# A helical minibinder against a proteinase inhibitor-like protein

The starting design is an 86-residue minibinder that rests its fourth and fifth helices on a proteinase inhibitor-like protein from the palm family, Arecaceae.

Target sequence: MGGYCRRSPDPSGLACPGKMAWLELMGKTANEAVRMIEDDNRYIDNVVVVHERPPGVPSDEVQCCNRVFLIVNDQNIVVEFPYVG

Starting binder: MSEIEKLAERLLKEKDFEKAIEILEEADLSDEELTEVMIEIGKQAKDKALRTYFLQIIVKLYRKYKKDPEKREQILAMAAIFQDLQ

Co-folded model of the target and the binder:
Amino acid sequence: MGGYCRRSPDPSGLACPGKMAWLELMGKTANEAVRMIEDDNRYIDNVVVVHERPPGVPSDEVQCCNRVFLIVNDQNIVVEFPYVG
Amino acid sequence: MSEIEKLAERLLKEKDFEKAIEILEEADLSDEELTEVMIEIGKQAKDKALRTYFLQIIVKLYRKYKKDPEKREQILAMAAIFQDLQ
């Protein structure tokens, strides 16, 4: 379900490098979205595809700068804008 | 300091995201005013940590209003401004 987590490399503990949100990927297929996210931000190496029903996103509040939870429907279409976390 | 600048500063200082939503709702902003506030937030949040905090507010609002299409459209406008500034 979830993969490994790489916390913020910044001394503040909060800043993540690079692009953090992809509104343009709503409506894309999961495979296309993963490709574009990894192309756009080289720090991202853990895109986790999660089905919107039932929810599979962990409830922890840890921010992982290398991870994007990609929320998809039954047709593997992105239904929420992807963002780093 | 303009009213837009004051509102942006207030939102960035707010730690409680439900209060941030209330502040935005009470302001009753036009689309143009929302754009100006979000641009000003981006200017004041040049610190990378504050930019991450801004995105977290947007995400929490987006998840809170899953069943309110009008509010979700407004929140997506906020996200679009964030994306242009990142």

The site is mostly loops. Binder helix 4 runs from target Leu14 and Ala15, past Met20, to Phe81 and Tyr83, while helix 5 covers target Ala21, Leu23, Glu24 and Phe81. All structures and binding effects here are inferred by computation, and none has been observed experimentally.

Each mutant is built on, and compared with, the template, meaning the best design so far. Mutations are always in the binder.

## The two contact helices and their scaffold

The mutation p.Val59Leu lengthens a side chain that packs on target Tyr83. Predicted binding is weaker. The mutant has no reliable placement, perhaps because leucine fits poorly beside the ring.

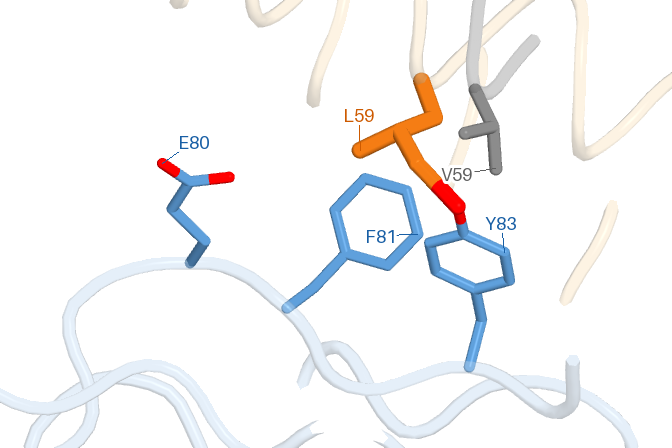
p.Val59Leu near target Glu80, Phe81 and Tyr83, with the old side chain gray, the new one orange and target residues blue. In every panel, a dashed line is a polar contact in that particular model; the text counts only contacts that most of the models share.

In p.Leu55Gly + p.Tyr62Leu + p.Ala80Glu + p.Gln86Glu, the original residues respectively touch target Met20, lie on Glu80 and Phe81, graze Leu23, and hold the Lys19–Ala21 stretch. The combination is expected to hurt badly. No dependable complex emerges; glycine may both remove packing and loosen helix 4.

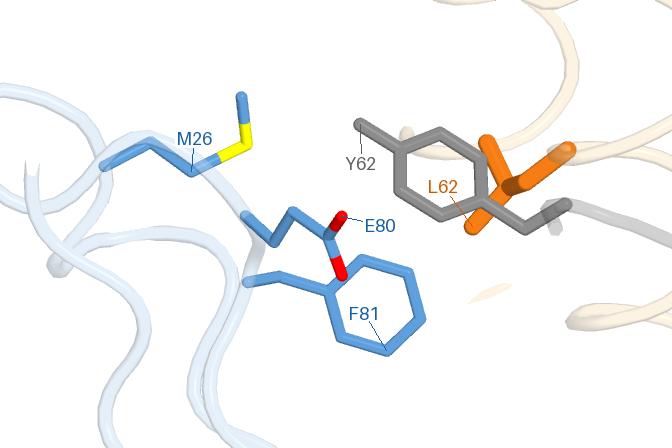
p.Tyr62Leu with target Met26, Glu80 and Phe81.

Leu11, in helix 1, has no regular contact with the target. With p.Leu11Ile, predicted binding is stronger, and this becomes the template. Ile11 also stays clear, but binder Lys48 gains a hydrogen bond to the target Gly18 backbone while Thr52 loses its bond to the Leu14 backbone. Any effect is presumably indirect.

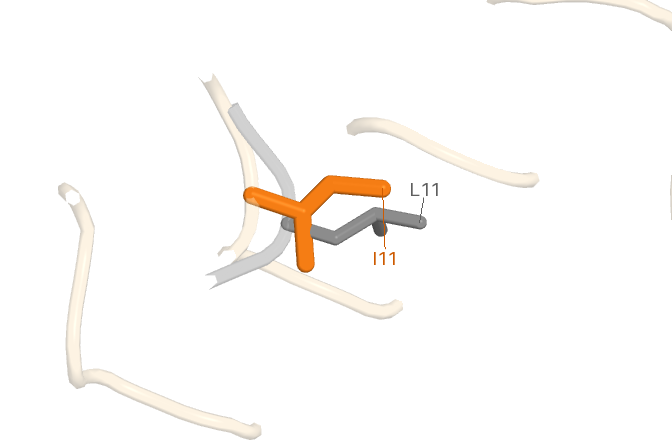
p.Leu11Ile, with no target residue near enough to draw.

Next, p.Lys48Val + p.Thr52His + p.Val59Tyr + p.Tyr62Lys alters helix 4 residues that meet target Ala15 and Gly18, Leu14 and Met20, Tyr83, and Glu80 and Phe81, respectively. Predicted binding is far weaker. The binder's position becomes uncertain, possibly because valine cannot replace lysine's hydrogen bond and the new rings need more room.

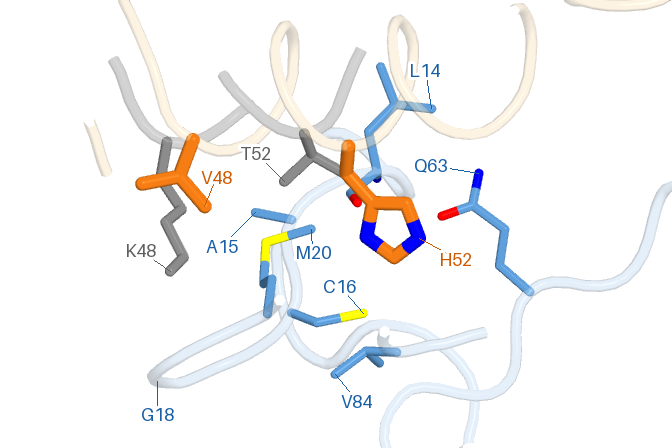
p.Thr52His and p.Lys48Val with target Leu14, Ala15, Gly18 and Met20.

The mutant p.Lys48Arg + p.Ile58Ala + p.Arg63Tyr + p.Gln83Glu changes the noncontacting Ile58 and three hydrogen-bonding residues: Lys48 to target Gly18, Arg63 to Tyr83, and Gln83 to Leu23 and Glu24. This is expected to hurt greatly, and no clear arrangement is found. Charge repulsion between binder Glu83 and target Glu24 is one candidate cause.

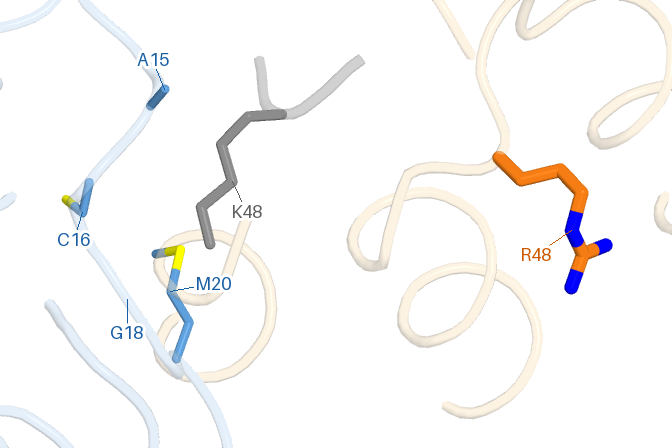
p.Lys48Arg with target Ala15, Cys16, Gly18 and Met20.

With p.Leu55Phe + p.Val59Ser + p.Ala79Leu + p.Gln86Arg, the affected contacts are to target Met20, Tyr83, Leu23 and Phe81, and Lys19–Ala21. Predicted binding is much weaker. The model cannot place the binder convincingly; larger side chains at 55 and 79 may crowd the interface.

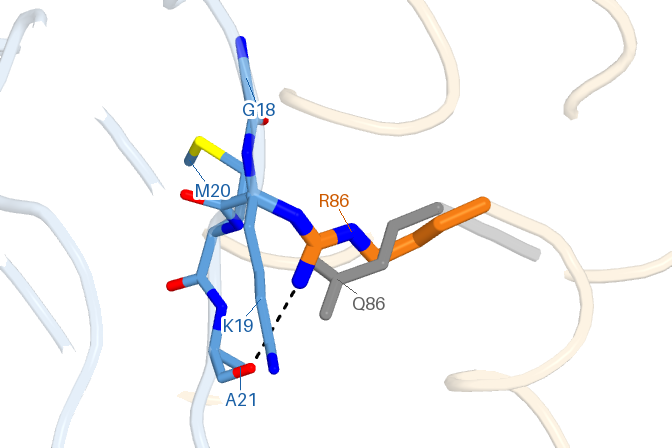
p.Gln86Arg with target Gly18, Lys19, Met20 and Ala21.

## Around target Phe81 and Tyr83

In p.Val59Thr + p.Tyr62His + p.Leu76Phe + p.Ala79Val, Val59 starts on target Tyr83. The other three share Phe81, also touching Glu80, Met26 and Leu23 respectively. The set is expected to hurt severely. All four replacements touch Phe81, but binder Arg72 loses its salt bridge to target Glu80. Touching a ring, it seems, does not guarantee a good fit.

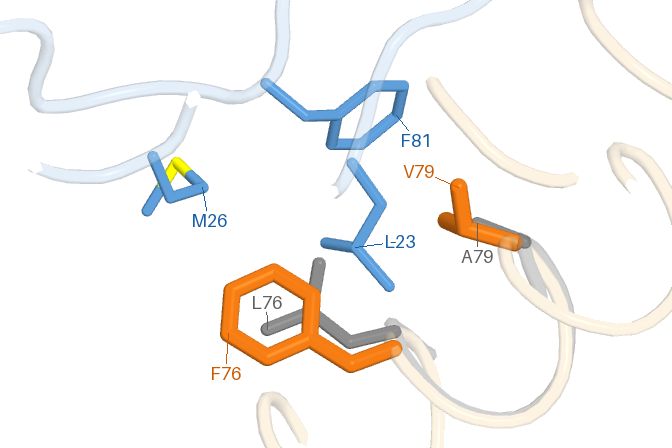
p.Leu76Phe and p.Ala79Val with target Leu23, Met26 and Phe81.

The mutation p.Arg63Gln replaces a hydrogen-bond partner of target Tyr83. It is expected to help and joins the template. Binder Gln63 bonds to target Glu80 instead, Lys48 gains a bond to the target Cys16 backbone, and Ala49 eases off Leu14. Removing a positive charge near target Arg53 may contribute.

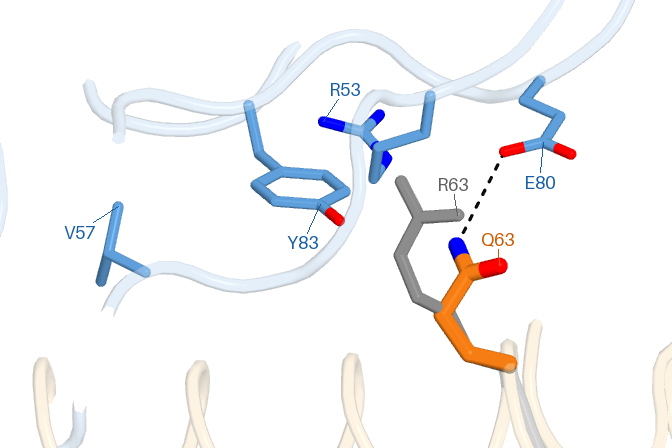
p.Arg63Gln with target Arg53, Val57, Glu80 and Tyr83.

## The Leu14 loop and the hydrophobic surface beyond it

In the template, Ala49 brushes target Ser12, Leu14 and Ala15, Thr52 lies on Leu14 and Met20, Val59 on Tyr83, and Gln86 on Lys19–Ala21. For p.Ala49Ile + p.Thr52Tyr + p.Val59Leu + p.Gln86Leu, predicted binding is far weaker. No trustworthy complex results. Leu59 is already unfavorable alone, and extra bulk beside the loop may compound it.

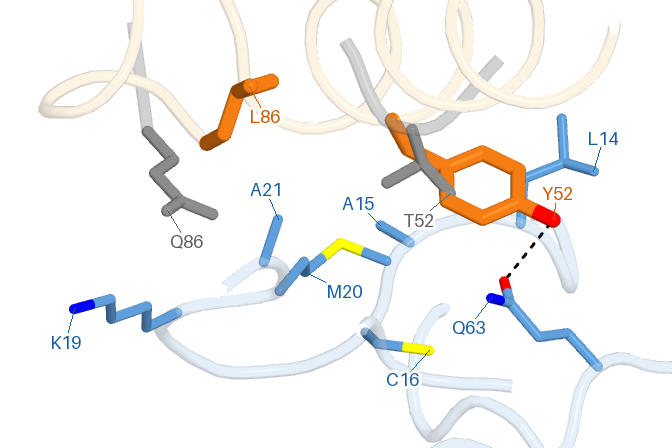
p.Thr52Tyr and p.Gln86Leu with target Leu14, Ala15, Lys19, Met20 and Ala21.

The mutation p.Ala49Gly removes just the methyl group that brushes this loop. Predicted binding becomes much weaker. Gly49 makes no lasting contact, and binder Lys48 loses its packing on target Ala15 and its bonds to Cys16 and Gly18. Glycine's flexibility probably unsettles the helix that positions the lysine.

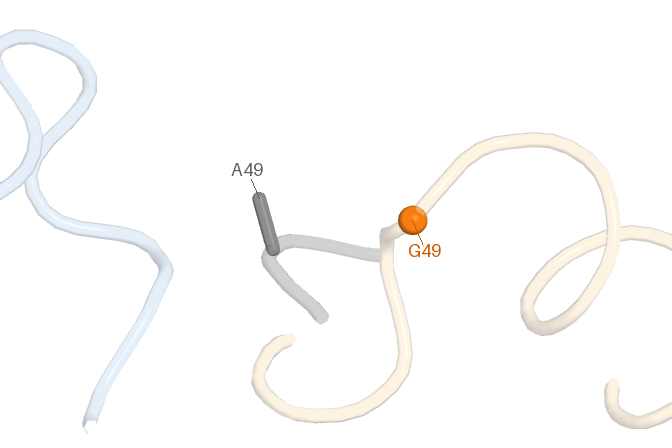
p.Ala49Gly, with no target residue within drawing range.

Leu76 rests on target Met26 and Phe81. With p.Leu76Met, predicted binding is essentially unchanged, so leucine stays. Met76 keeps Phe81 and trades Met26 for Leu23, apparently an even exchange of hydrophobic contacts.

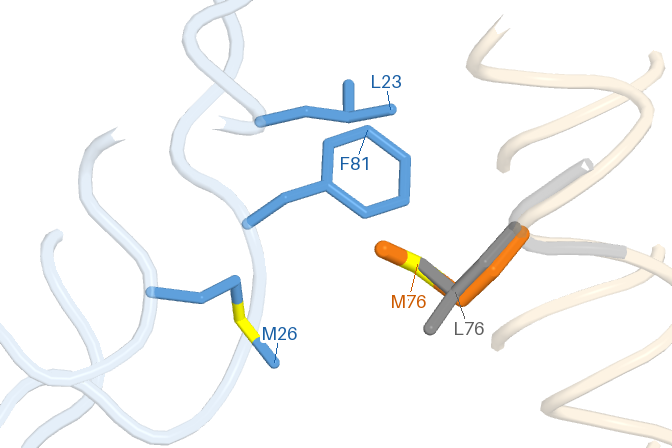
p.Leu76Met with target Leu23, Met26 and Phe81.

The mutant p.Ala49Lys + p.Val59Leu + p.Ile75Lys + p.Gln83Ile changes the light loop contact, the partner of target Tyr83, a noncontacting isoleucine, and the glutamine bonded to target Leu23 and Glu24. It is expected to hurt a great deal. Its placement is unresolved; besides carrying Leu59, it lacks a side chain at 83 capable of hydrogen bonding.

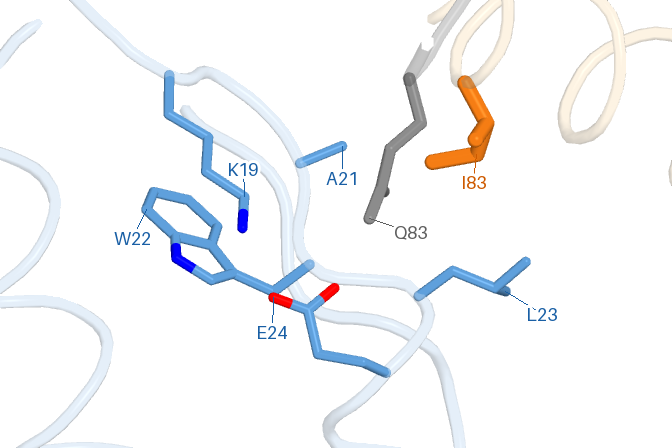
p.Gln83Ile with target Ala21, Trp22, Leu23 and Glu24.

In p.Leu55Val + p.Gln56Thr + p.Val59Ile + p.Gln86Glu, the old residues respectively cover target Met20, skim Leu14 and Gln63, meet Tyr83, and hold Lys19–Ala21. Predicted binding is far weaker, without a credible bound structure. The new helix 4 residues are all β-branched and may strain the helix.

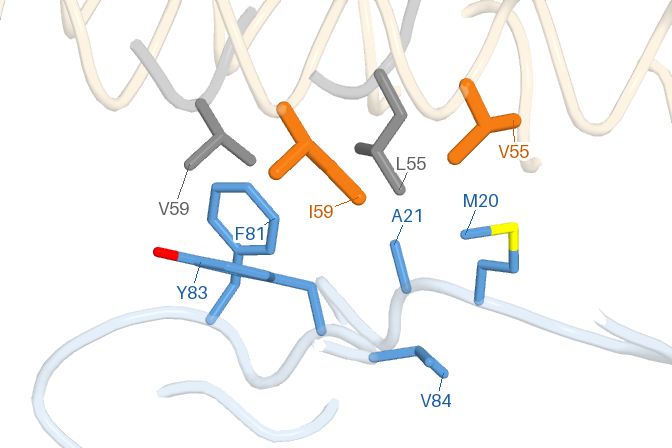
p.Val59Ile and p.Leu55Val with target Met20, Ala21, Phe81 and Tyr83.

## The Glu80 edge

Tyr62 lies against target Glu80 and Phe81. The mutation p.Tyr62Gln is expected to make little difference and is not kept. Gln62 retains Phe81, and binder Phe17 reaches target Pro58, while the Arg72 salt bridge to Glu80 disappears. Neither that bridge nor a ring at 62 seems indispensable.

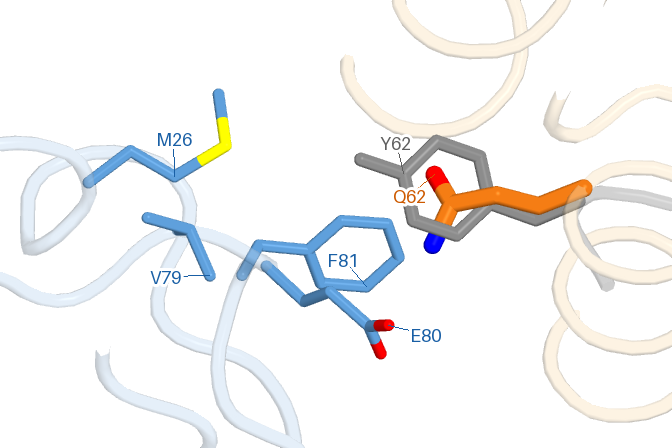
p.Tyr62Gln with target Met26, Val79, Glu80 and Phe81.

The mutant p.Tyr62Met + p.Ala80Val + p.Gln83Glu + p.Gln86Met alters the same tyrosine, an alanine grazing target Leu23, and the glutamines bonded to target Leu23–Glu24 and Met20–Ala21. Predicted binding is much weaker. The binder sits differently: Met62 touches target Glu80 and Tyr83, Glu83 only packs on Leu23, and Val80 and Met86 make no consistent contact. Losing the glutamines' hydrogen bonds may permit the shift.

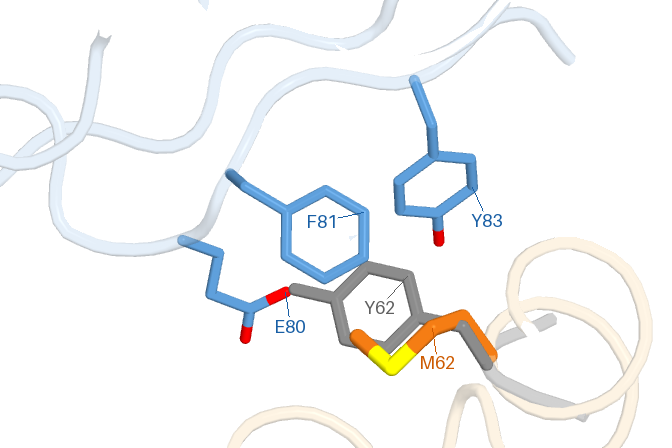
p.Tyr62Met with target Glu80, Phe81 and Tyr83.

## Helix 4 and the Pro58–Gln63 loop

In p.Ile11Leu + p.Gln56Trp + p.Phe82Trp + p.Asp84Ala, Gln56 only skims target Leu14 and Gln63, Phe82 packs on Met20 and Ala21, and the other two are out of contact. The combination is expected to help, and all four mutations enter the template, restoring Leu11.

Trp56 spreads over target Pro58, Ser59, Asp60 and Gln63, and binder Lys60 forms a salt bridge with target Asp60. Meanwhile, Trp82 only grazes Ala21, and binder Gln86 releases Lys19–Ala21. The broad indole at 56 is a plausible source of the gain, though no mutant isolates it.

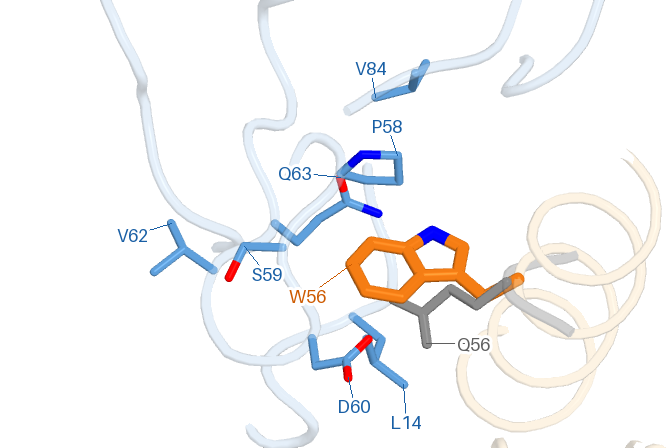
p.Gln56Trp with target Pro58, Ser59, Asp60 and Gln63.

Next comes p.Phe17Val + p.Ala49Val + p.Leu55Gln + p.Lys60Asp. Phe17 grazes target Asp60, Ala49 brushes the Leu14 loop, Leu55 covers Met20 and Ala21, and Lys60 pairs with Asp60. Predicted binding is about the same, and the template stands.

Val17 loses contact, Val49 packs on target Leu14, Gln55 bonds to the Met20 backbone, and binder Asp60 touches Ser59 without the salt bridge. Binder Lys66 replaces Arg72 as the partner of target Glu80. Gains and losses may cancel.

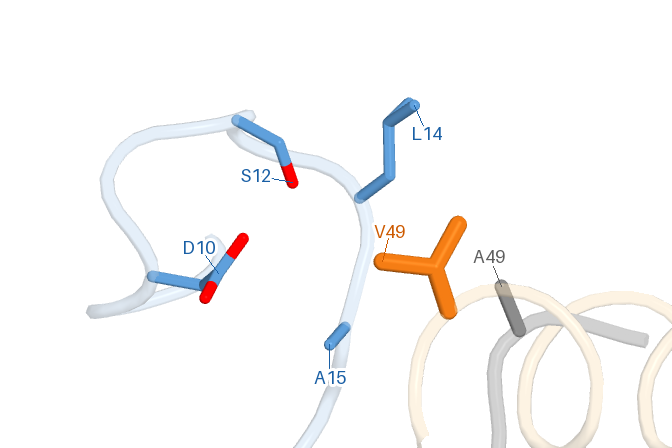
p.Ala49Val with target Asp10, Ser12, Leu14 and Ala15.

Thr52 sits against target Leu14, Ala15 and Met20. The mutation p.Thr52Phe is expected to hurt. The ring keeps those neighbors and adds target Cys16 and Gln63, but binder Trp56 loses target Asp60, suggesting that extra bulk here disturbs the adjacent packing.

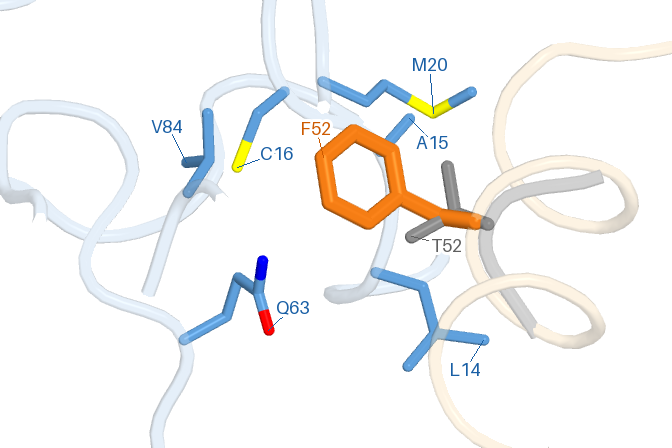
p.Thr52Phe with target Leu14, Ala15, Cys16, Met20 and Gln63.

Binder Gln63 now hydrogen-bonds to target Tyr83, and p.Gln63Arg restores the starting residue. Predicted binding hardly changes, so glutamine remains. Arg63 keeps the bond but approaches the like-charged target Arg53, and binder Trp56 loses Ser59. Glutamine's earlier advantage seems to depend on context, so charge repulsion cannot be the whole explanation.

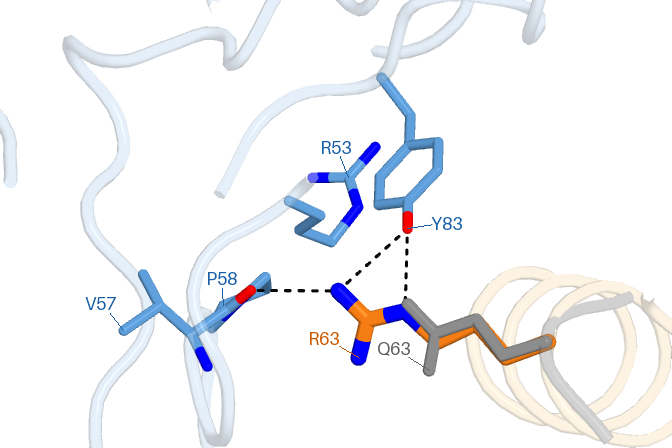
p.Gln63Arg with target Arg53, Val57, Pro58 and Tyr83.

## The interface as a whole

The best design carries p.Gln56Trp + p.Arg63Gln + p.Phe82Trp + p.Asp84Ala. Its predicted binding is far stronger than that of the starting design, and its interface is modelled with confidence.

Final binder: MSEIEKLAERLLKEKDFEKAIEILEEADLSDEELTEVMIEIGKQAKDKALRTYFLWIIVKLYQKYKKDPEKREQILAMAAIWQALQ

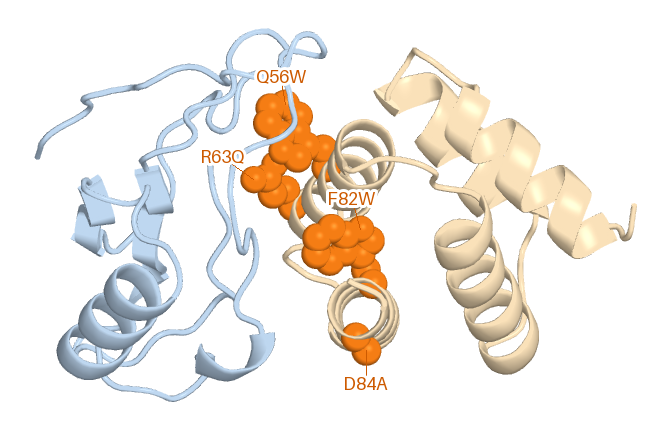
The final complex, with the target pale blue, the binder pale orange and side chains that differ from the start as orange spheres.

The predictions favor a hydrophobic center in which binder Leu55 covers target Met20, a compact Val59 meets Phe81 and Tyr83, and Leu76 and Ala79 surround Phe81. Trp56 extends this surface onto the target's Pro58 loop. Methionine is tolerated at 76, and glutamine can replace Tyr62.

At the rim, they favor hydrogen-bonding side chains: Lys48 for the target Cys16 and Gly18 backbone, glutamine or arginine at 63 for Tyr83, and Gln83 for Leu23 and Glu24. The salt bridges from binder Lys60 and Arg72 appear more negotiable.

The clearest things to avoid are glycine at 49, phenylalanine in place of the small Thr52, and leucine at 59. Replacing Gln83 or enlarging Ala79 also looks risky, although that evidence comes only from combined mutations.